Scientist: The target is a phasin family protein with this sequence: MTQNPFTAVFDAQRTALEQSQSFAHEALEAQQTSISAIADVVETSGSLAESNAELTKGAIHAYFDALEASMPEEAAEFDDLRELVDEGFDSATEAQSQSLEAVLEALEESELAYEEFAANYSEVVDSSFDAALEAHKQVEENVEAVAEDVETAADEFDASA

The starting design is this minibinder: SLELKKEVTRMGIEGAADAIAIYRKKLRESKGDSSETRFRIMFNLSMAISIRAGFLYVLRKLD

A model of the two together, with the target as the first chain:
């Protein structure tokens, strides 16, 4: 196997460039995944809080229902109390839902903005590495051609002697 | 009457406070129990806290 002593160096340099390009892509993707995971946690937490509020409201209603059963002449008073309970939890749930929706919208906008940035940056990175790899290939070919010309000239000189 | 509404609401606050104390004690005593057992106790404690908050809101609106 005929080996130019510069081939191993050029191969190592090319490999390092390609690995650097691959690492840049992996770093961009890891950040995107983290934003998506946070949004999923926020959405799930909101659903659990809504379920807890409905169960709690039901428990308070059951307490007033039991008291009303022993004081049926006070039904209007217990209607008032149940209405106040509903007002309190419905208002708190709506405020919480609006806050979670705003957070989810901000996270979604950040994710979409990061996707666009990562795609544009990835294109610049790929173009830069492609240009470096092409220049590196042209230098390698020129060095190899010169090395072979020197070897040929040396052989011809010896033979003419 | 307003005073009836306030009284039954105060009874609810005290009942929920008693439940909170019971579940806090159960949670302390469950150290070393399964994760499922401790989760059930924490869920009941959370519910009792939320119930007490609901009664406090009602009492404030009655004032």
């Amino acid at each position: 196997m005929t080996q130019n002593p510069f081939t191993a160096v050029f191969d190592a340099q090319r490999t390092a460039l390609e690995q650097s390009q691959s690492f840049a892509h992996e770093a961009l993707e890891a950040q995107q995944t983290s934003i998506s995971a946070i949004a999923d946690v926020v959405e799930t937490s909101g659903s659990l809080a809504e379920s807890n509020a409905e169960l709690t409201k039901g428990a308070i209603h059951a307490y007033f229902d039991a008291l009303e059963a022993s004081m049926p002449e006070e039904a209007a008073e217990f209607d008032d109390l149940r209405e106040l309970v509903d007002e309190g939890f419905d208002s708190a749930t709506e405020a919480q839902s609006q806050s979670l929706e705003a957070v989810l919208e901000a996270l979604e906008e950040s994710e979409l903005a990061y996707e666009e940035f990562a795609a544009n940056y990835s294109e610049v990175v790929d173009s830069s590495f492609d240009a470096a790899l092409e220049a590196h290939k042209q230098v390698e070919e020129n060095v190899e051609a010169v090395a072979e010309d020197v070897e040929t000239a040396a052989d011809e000189f010896d033979a003419s002697a | 009457s307003l005073e009836l509404k306030k009284e039954v609401t105060r009874m609810g606050i005290e009942g929920a406070a008693d439940a909170i104390a019971i579940y806090r004690k159960k949670l302390r005593e469950s150290k070393g129990d399964s994760s499922e057992t401790r989760f059930r106790i924490m869920f009941n404690l959370s519910m009792a806290i939320s119930i007490r908050a609901g009664f406090l809101y009602v009492l404030r609106k009655l004032d």

How does it sit on the target?

Colleague: It lays two helices against a mostly helical surface. The first meets target residues from Tyr63 to Leu81, while the second runs along the target's Asn52 to Phe64 and also reaches Leu81 to Gly88. These structures, and every effect on binding we discuss, are computed predictions rather than laboratory measurements.

Scientist: The first trial is L62Y, where the binder's leucine rests on the target's Leu81 and Leu84. Relative to the baseline, meaning the best design so far, is the variant a tighter or a looser binder?

Colleague: Far looser, by prediction, with no reliable bound arrangement. Tyrosine is probably too bulky or too polar for this leucine patch. The starting design remains the baseline.

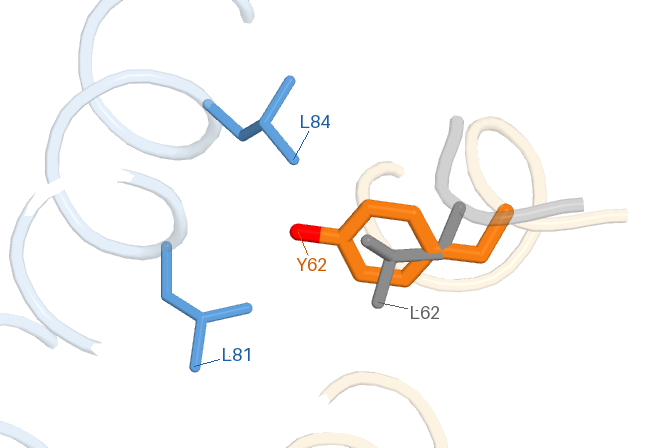
L62Y is overlaid on the earlier pose near target Leu81 and Leu84, with the old side chain gray, the new one orange and target residues blue. Each close-up shows one of several predicted models, with close polar atoms joined by dashes; the description keeps to bonds found in a majority of the models.

Scientist: The binder's Tyr57 lies against the target's Gly88. Would you expect Y57Q to loosen the hold?

Colleague: Yes, the predicted hold loosens greatly, and the binder's placement becomes uncertain. Glycine leaves an exposed stretch of helix that a flat ring can cover, and flexible, polar glutamine may cover it poorly.

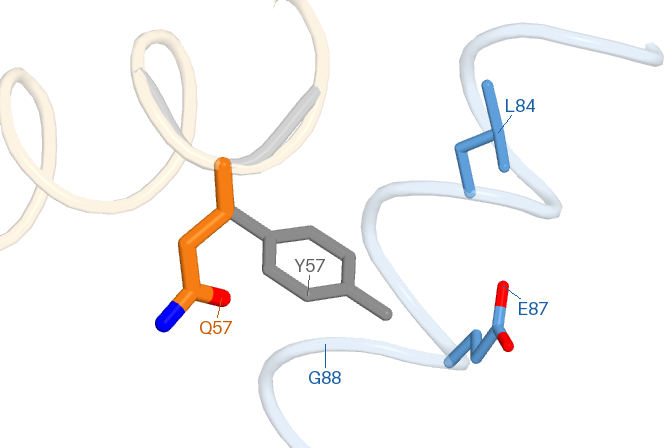
Y57Q is overlaid on the earlier pose beside target Leu84, Glu87 and Gly88.

Scientist: The binder's Ile51, in the second helix, touches the target's Thr56, Ala59 and Ile60. Does I51L make it a weaker binder?

Colleague: No, predicted binding is about the same. The binder shifts, and leucine keeps the target's Thr56 and Ile60 while losing Ala59. A hydrophobic side chain of equal size seems to serve equally well, and the baseline keeps isoleucine.

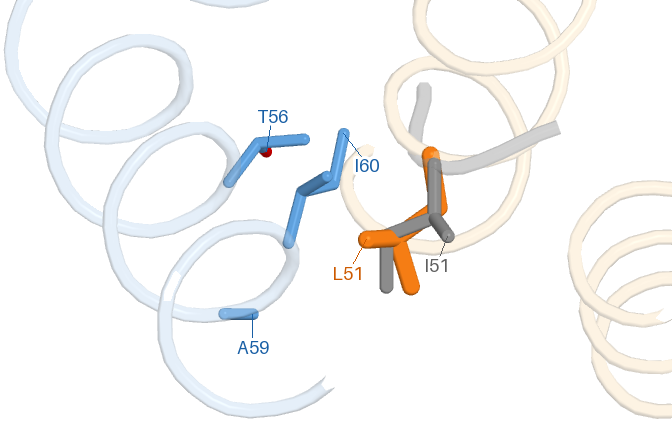
I51L is shown with target Thr56, Ala59 and Ile60.

Scientist: A turn along, the binder's Phe55 nestles among the target's Ile60, Tyr63 and Phe64. Does F55T strengthen or weaken the complex?

Colleague: It weakens the modelled complex severely, leaving no dependable pose. Small, polar threonine presumably cannot fill the hydrophobic, aromatic space that the ring occupies.

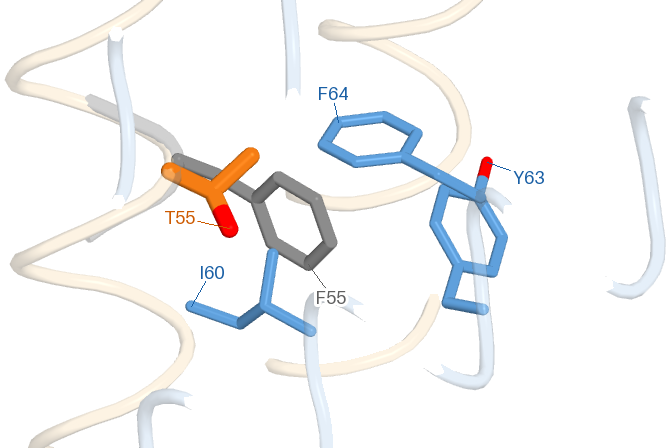
F55T is overlaid on the earlier pose among target Ile60, Tyr63 and Phe64.

Scientist: V58W replaces a binder valine that sits against the target's Leu84 and Val85. Is that variant tighter or looser than the baseline?

Colleague: Much looser in the prediction, which cannot place the binder with confidence. Tryptophan is hydrophobic, as this patch is, but it probably needs far more room than the facing helices allow.

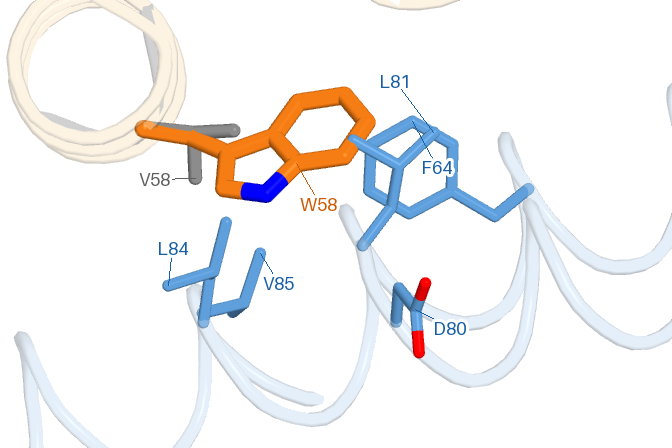
V58W is overlaid on the earlier pose near target Phe64, Leu81, Leu84 and Val85.

Scientist: In the first helix, the binder's Lys5 lies along the target's Glu77 and Leu81 and forms salt bridges with Glu77 and Asp80. Would you expect K5Y to loosen the hold?

Colleague: Yes, it is predicted to loosen sharply, and no clear pose emerges. Tyrosine has no positive charge to pair with those acidic residues, which is a likely cause.

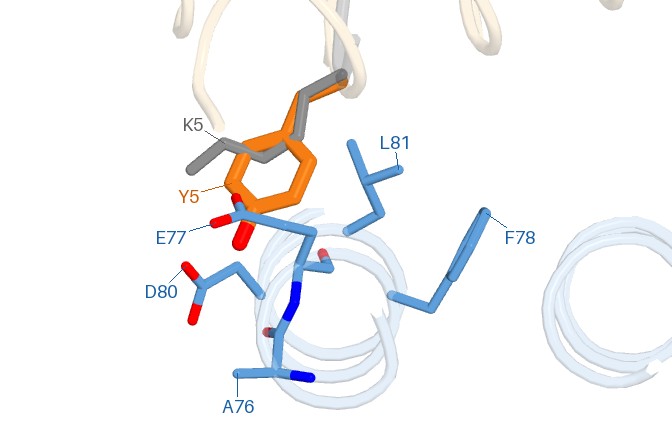
K5Y is overlaid on the earlier pose near target Glu77, Asp80 and Leu81.

Scientist: The binder's Phe43, in the second helix, leans on the target's Leu55. Does F43G weaken binding?

Colleague: No, computed binding hardly changes, although glycine makes no lasting contact with the target. That suggests the ring contributes little here. With no gain, the mutation is not carried forward.

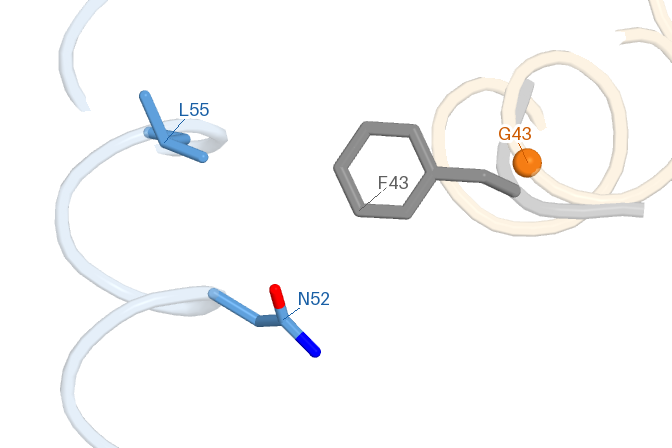
F43G is shown with target Asn52 and Leu55.

Scientist: Y57N returns to the binder tyrosine that covers the target's Gly88. Does it strengthen or weaken the complex?

Colleague: It greatly weakens the predicted complex, and the bound position is unresolved. Asparagine, like glutamine, offers a polar amide in place of a broad ring, so lost packing surface could explain both results.

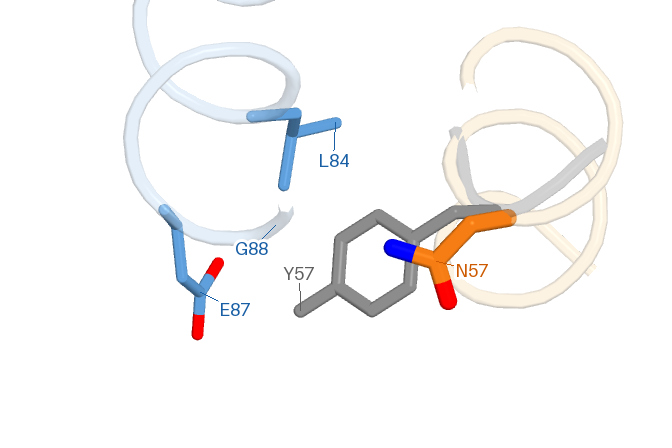
Y57N is overlaid on the earlier pose beside target Leu84, Glu87 and Gly88.

Scientist: V58L adds a single carbon where the binder's valine meets the target's Leu84 and Val85. Is this a tighter or a looser binder?

Colleague: Far looser, as modelled, with no trustworthy pose. Taken with the tryptophan result, this suggests a closely fitted site where even a modestly longer, differently branched side chain is hard to accommodate.

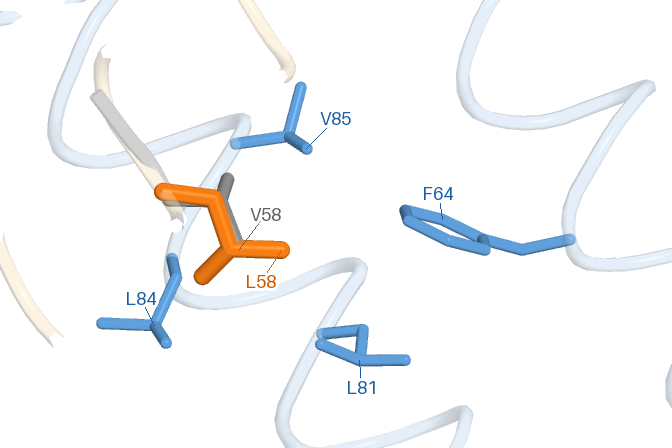
V58L is overlaid on the earlier pose near target Phe64, Leu81, Leu84 and Val85.

Scientist: The backbone of the binder's Gly12, in the first helix, hydrogen-bonds to the target's Tyr63. Would you expect G12N to loosen the hold?

Colleague: Yes, the expected loss is large, and the binder has no well-defined placement. Having no side chain probably lets glycine bring its backbone close to that tyrosine, and asparagine may get in the way.

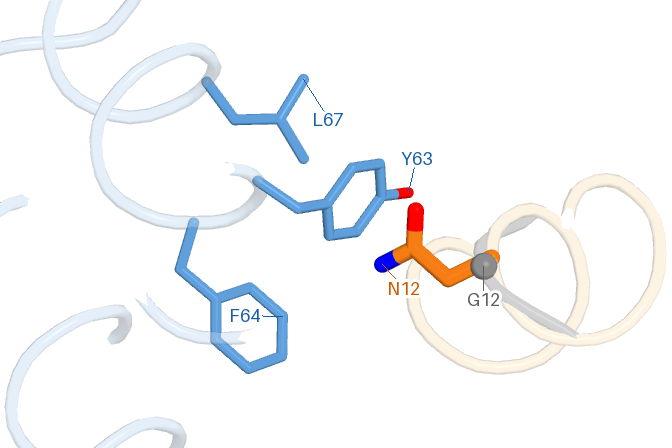
G12N is overlaid on the earlier pose near target Tyr63, Phe64 and Leu67.

Scientist: I51A shortens the binder isoleucine that touches the target's Thr56, Ala59 and Ile60. Does it make a weaker binder?

Colleague: No, a stronger one, by prediction. The pose shifts, and alanine touches only the target's Ile60. Since leucine makes little difference here, smaller size may be what helps, letting the helix settle more favorably. I51A joins the baseline.

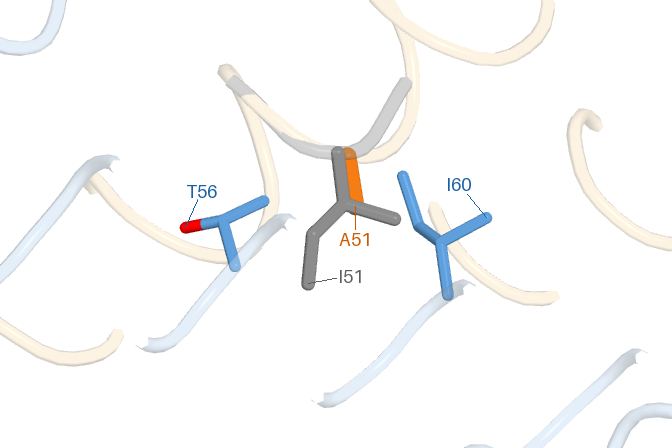
I51A is shown with target Thr56 and Ile60, the old binder overlaid on the new pose.

Scientist: In this baseline, the binder's Tyr57 lies over the target's Glu87 and Gly88 and hydrogen-bonds to Glu87. Does Y57F strengthen or weaken the complex?

Colleague: Neither, to judge from the prediction. Phenylalanine keeps the packing without the hydrogen bond, and as the pose shifts, the binder's Ser46 loses its bond to the target's Asn52. Set beside the amide substitutions, this suggests the ring matters more than the hydroxyl. The baseline keeps tyrosine.

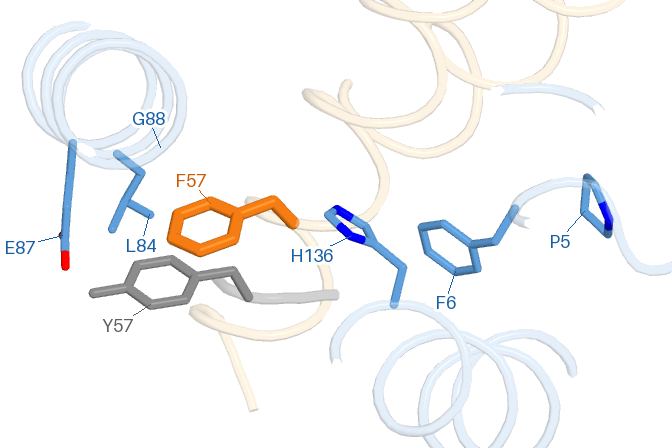
Y57F is shown with target residues including Leu84, Glu87 and Gly88.

Scientist: The binder's Phe43 now contacts the target's Asn52 as well as Leu55. Is the F43S variant tighter or looser than the baseline?

Colleague: Neither; predicted affinity roughly matches it. The binder shifts, serine only grazes the target's Asn52, and the binder's Phe39 comes away from the target's Leu48. As with glycine, the packing at this end appears dispensable. Phenylalanine stays.

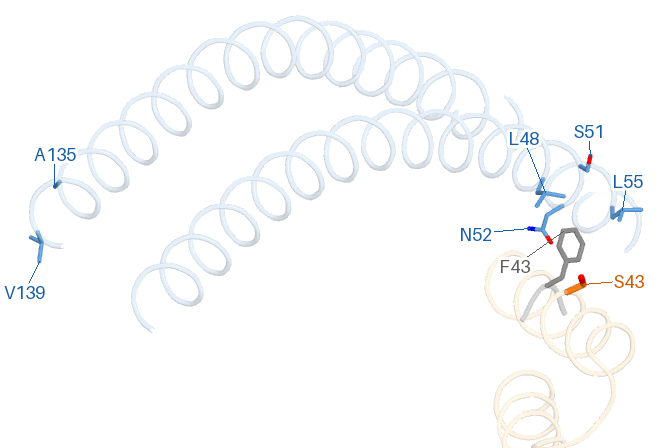
F43S is shown with target residues including Leu48, Asn52 and Leu55.

Scientist: The binder's Ser50, in the second helix, sits against the target's Thr56. Would you expect S50N to loosen the hold?

Colleague: No, it tightens the predicted hold. Asparagine still meets the target's Thr56 and also hydrogen-bonds to its Asn52. In the shifted pose, that target asparagine gains a backbone hydrogen bond with the binder's Met47 and loses its bond to the binder's Ser46. The longer amide probably supports a better polar network, and S50N is carried forward with I51A.

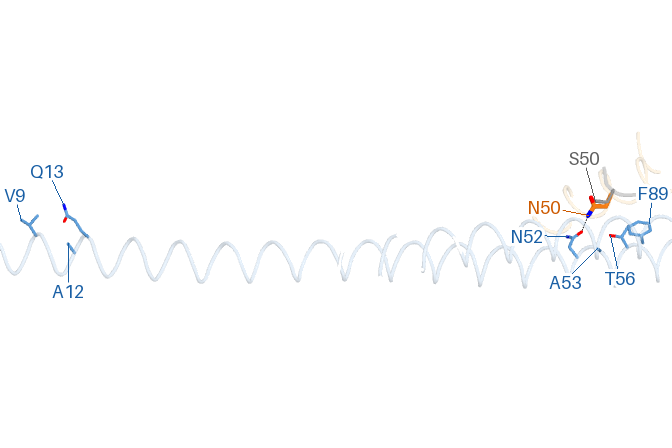
S50N is shown with target residues including Asn52, Ala53 and Thr56.

Scientist: Besides that backbone bond with the target's Asn52, the binder's Met47 rests on the target's Leu55. Does M47Y make it a weaker binder?

Colleague: Yes, far weaker in the prediction, with no convincing bound arrangement. Methionine can bend to fit between helices, whereas a rigid tyrosine ring may crowd them.

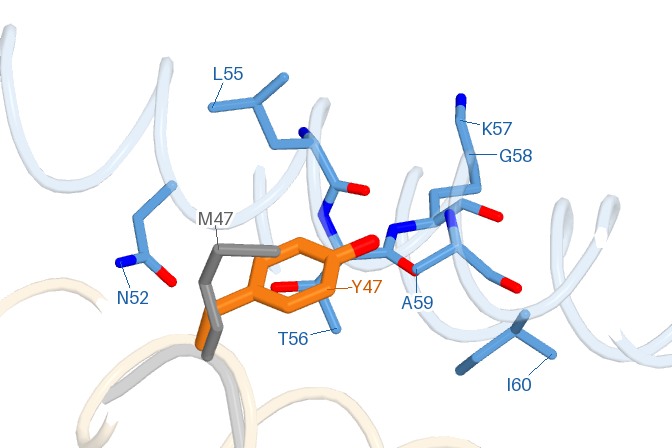
M47Y is overlaid on the earlier pose near target Asn52, Leu55, Thr56 and Ala59.

Scientist: Next door, the binder's Ser46 now only brushes the target's Asn52. Does S46Q strengthen or weaken the complex?

Colleague: It strengthens the modelled complex. Glutamine lies against the target's Asn52, so its extra reach plausibly closes a gap while keeping the surface polar. S46Q enters the baseline.

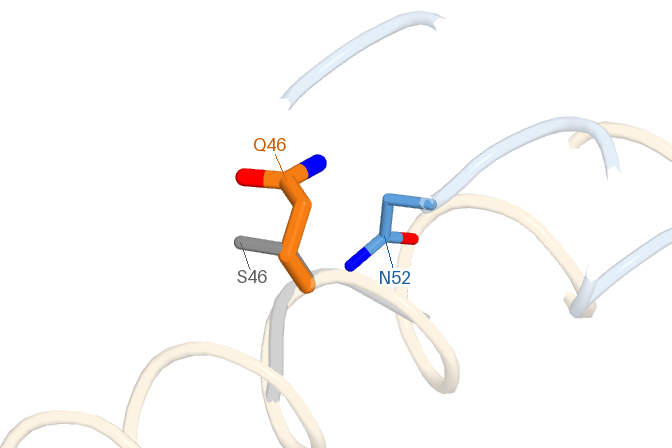
S46Q is shown with target Asn52.

Scientist: M47D replaces the binder methionine that touches the target's Leu55 and shares a backbone bond with its Asn52. Is the variant tighter or looser?

Colleague: Much looser, by prediction, and its position on the target is uncertain. Aspartate is short and charged, probably a poor partner for leucine and costly to bury. Together with the tyrosine result, this points to a need for a flexible, nonpolar side chain, and methionine stays.

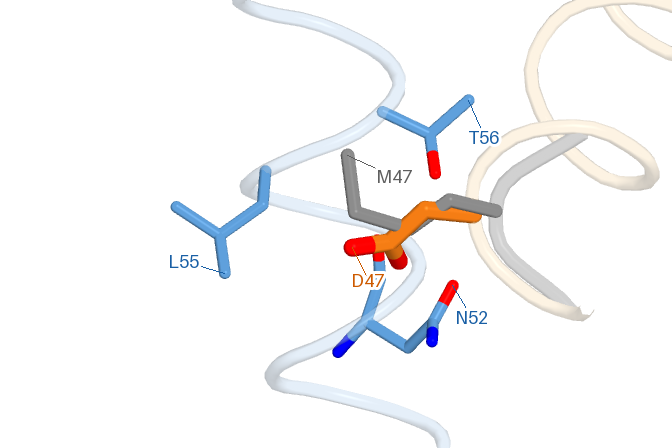
M47D is overlaid on the earlier pose near target Asn52, Leu55 and Thr56.

Scientist: Which design comes out best overall?

Colleague: The one carrying S46Q+S50N+I51A, which has a confidently modelled interface and is predicted to bind far better than the start. Its sequence is: SLELKKEVTRMGIEGAADAIAIYRKKLRESKGDSSETRFRIMFNLQMAINARAGFLYVLRKLD

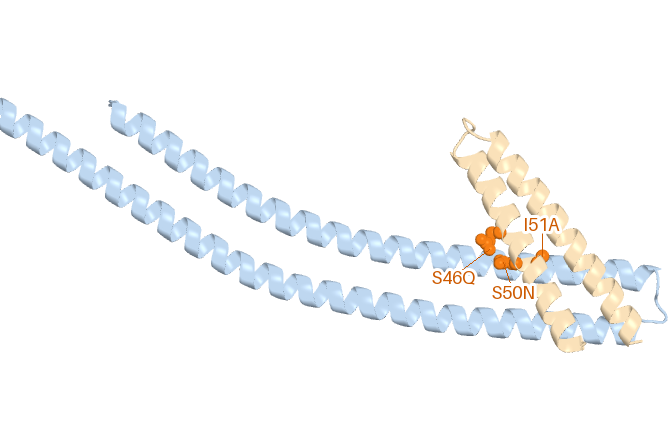
The whole final complex is shown with the target pale blue, the binder pale orange and the side chains that differ from the start as orange spheres.

Scientist: So what does this target want from a binder?

Colleague: The predictions favor a closely fitted hydrophobic face on the binder's second helix. That means aromatic Phe55 against the target's Ile60, Tyr63 and Phe64, compact Val58 and aliphatic Leu62 by the target's Leu84, and flexible Met47 on the target's Leu55. Binder position 57 appears to need a ring over the target's Gly88, and either tyrosine or phenylalanine serves. On the first helix, they favor positively charged Lys5 facing the target's Glu77 and Asp80, and Gly12 leaving room for the target's Tyr63.

The predicted gains come from a small side chain at binder position 51 and from amides at 46 and 50 long enough to reach the target's Asn52, while position 43 tolerates losing its ring. The changes to avoid in the binder, going by these predictions, are added bulk at 12, 58 or 62, tyrosine or aspartate at 47, a small polar residue in place of the ring at 55 or 57, and trading the charge at 5 for a neutral ring.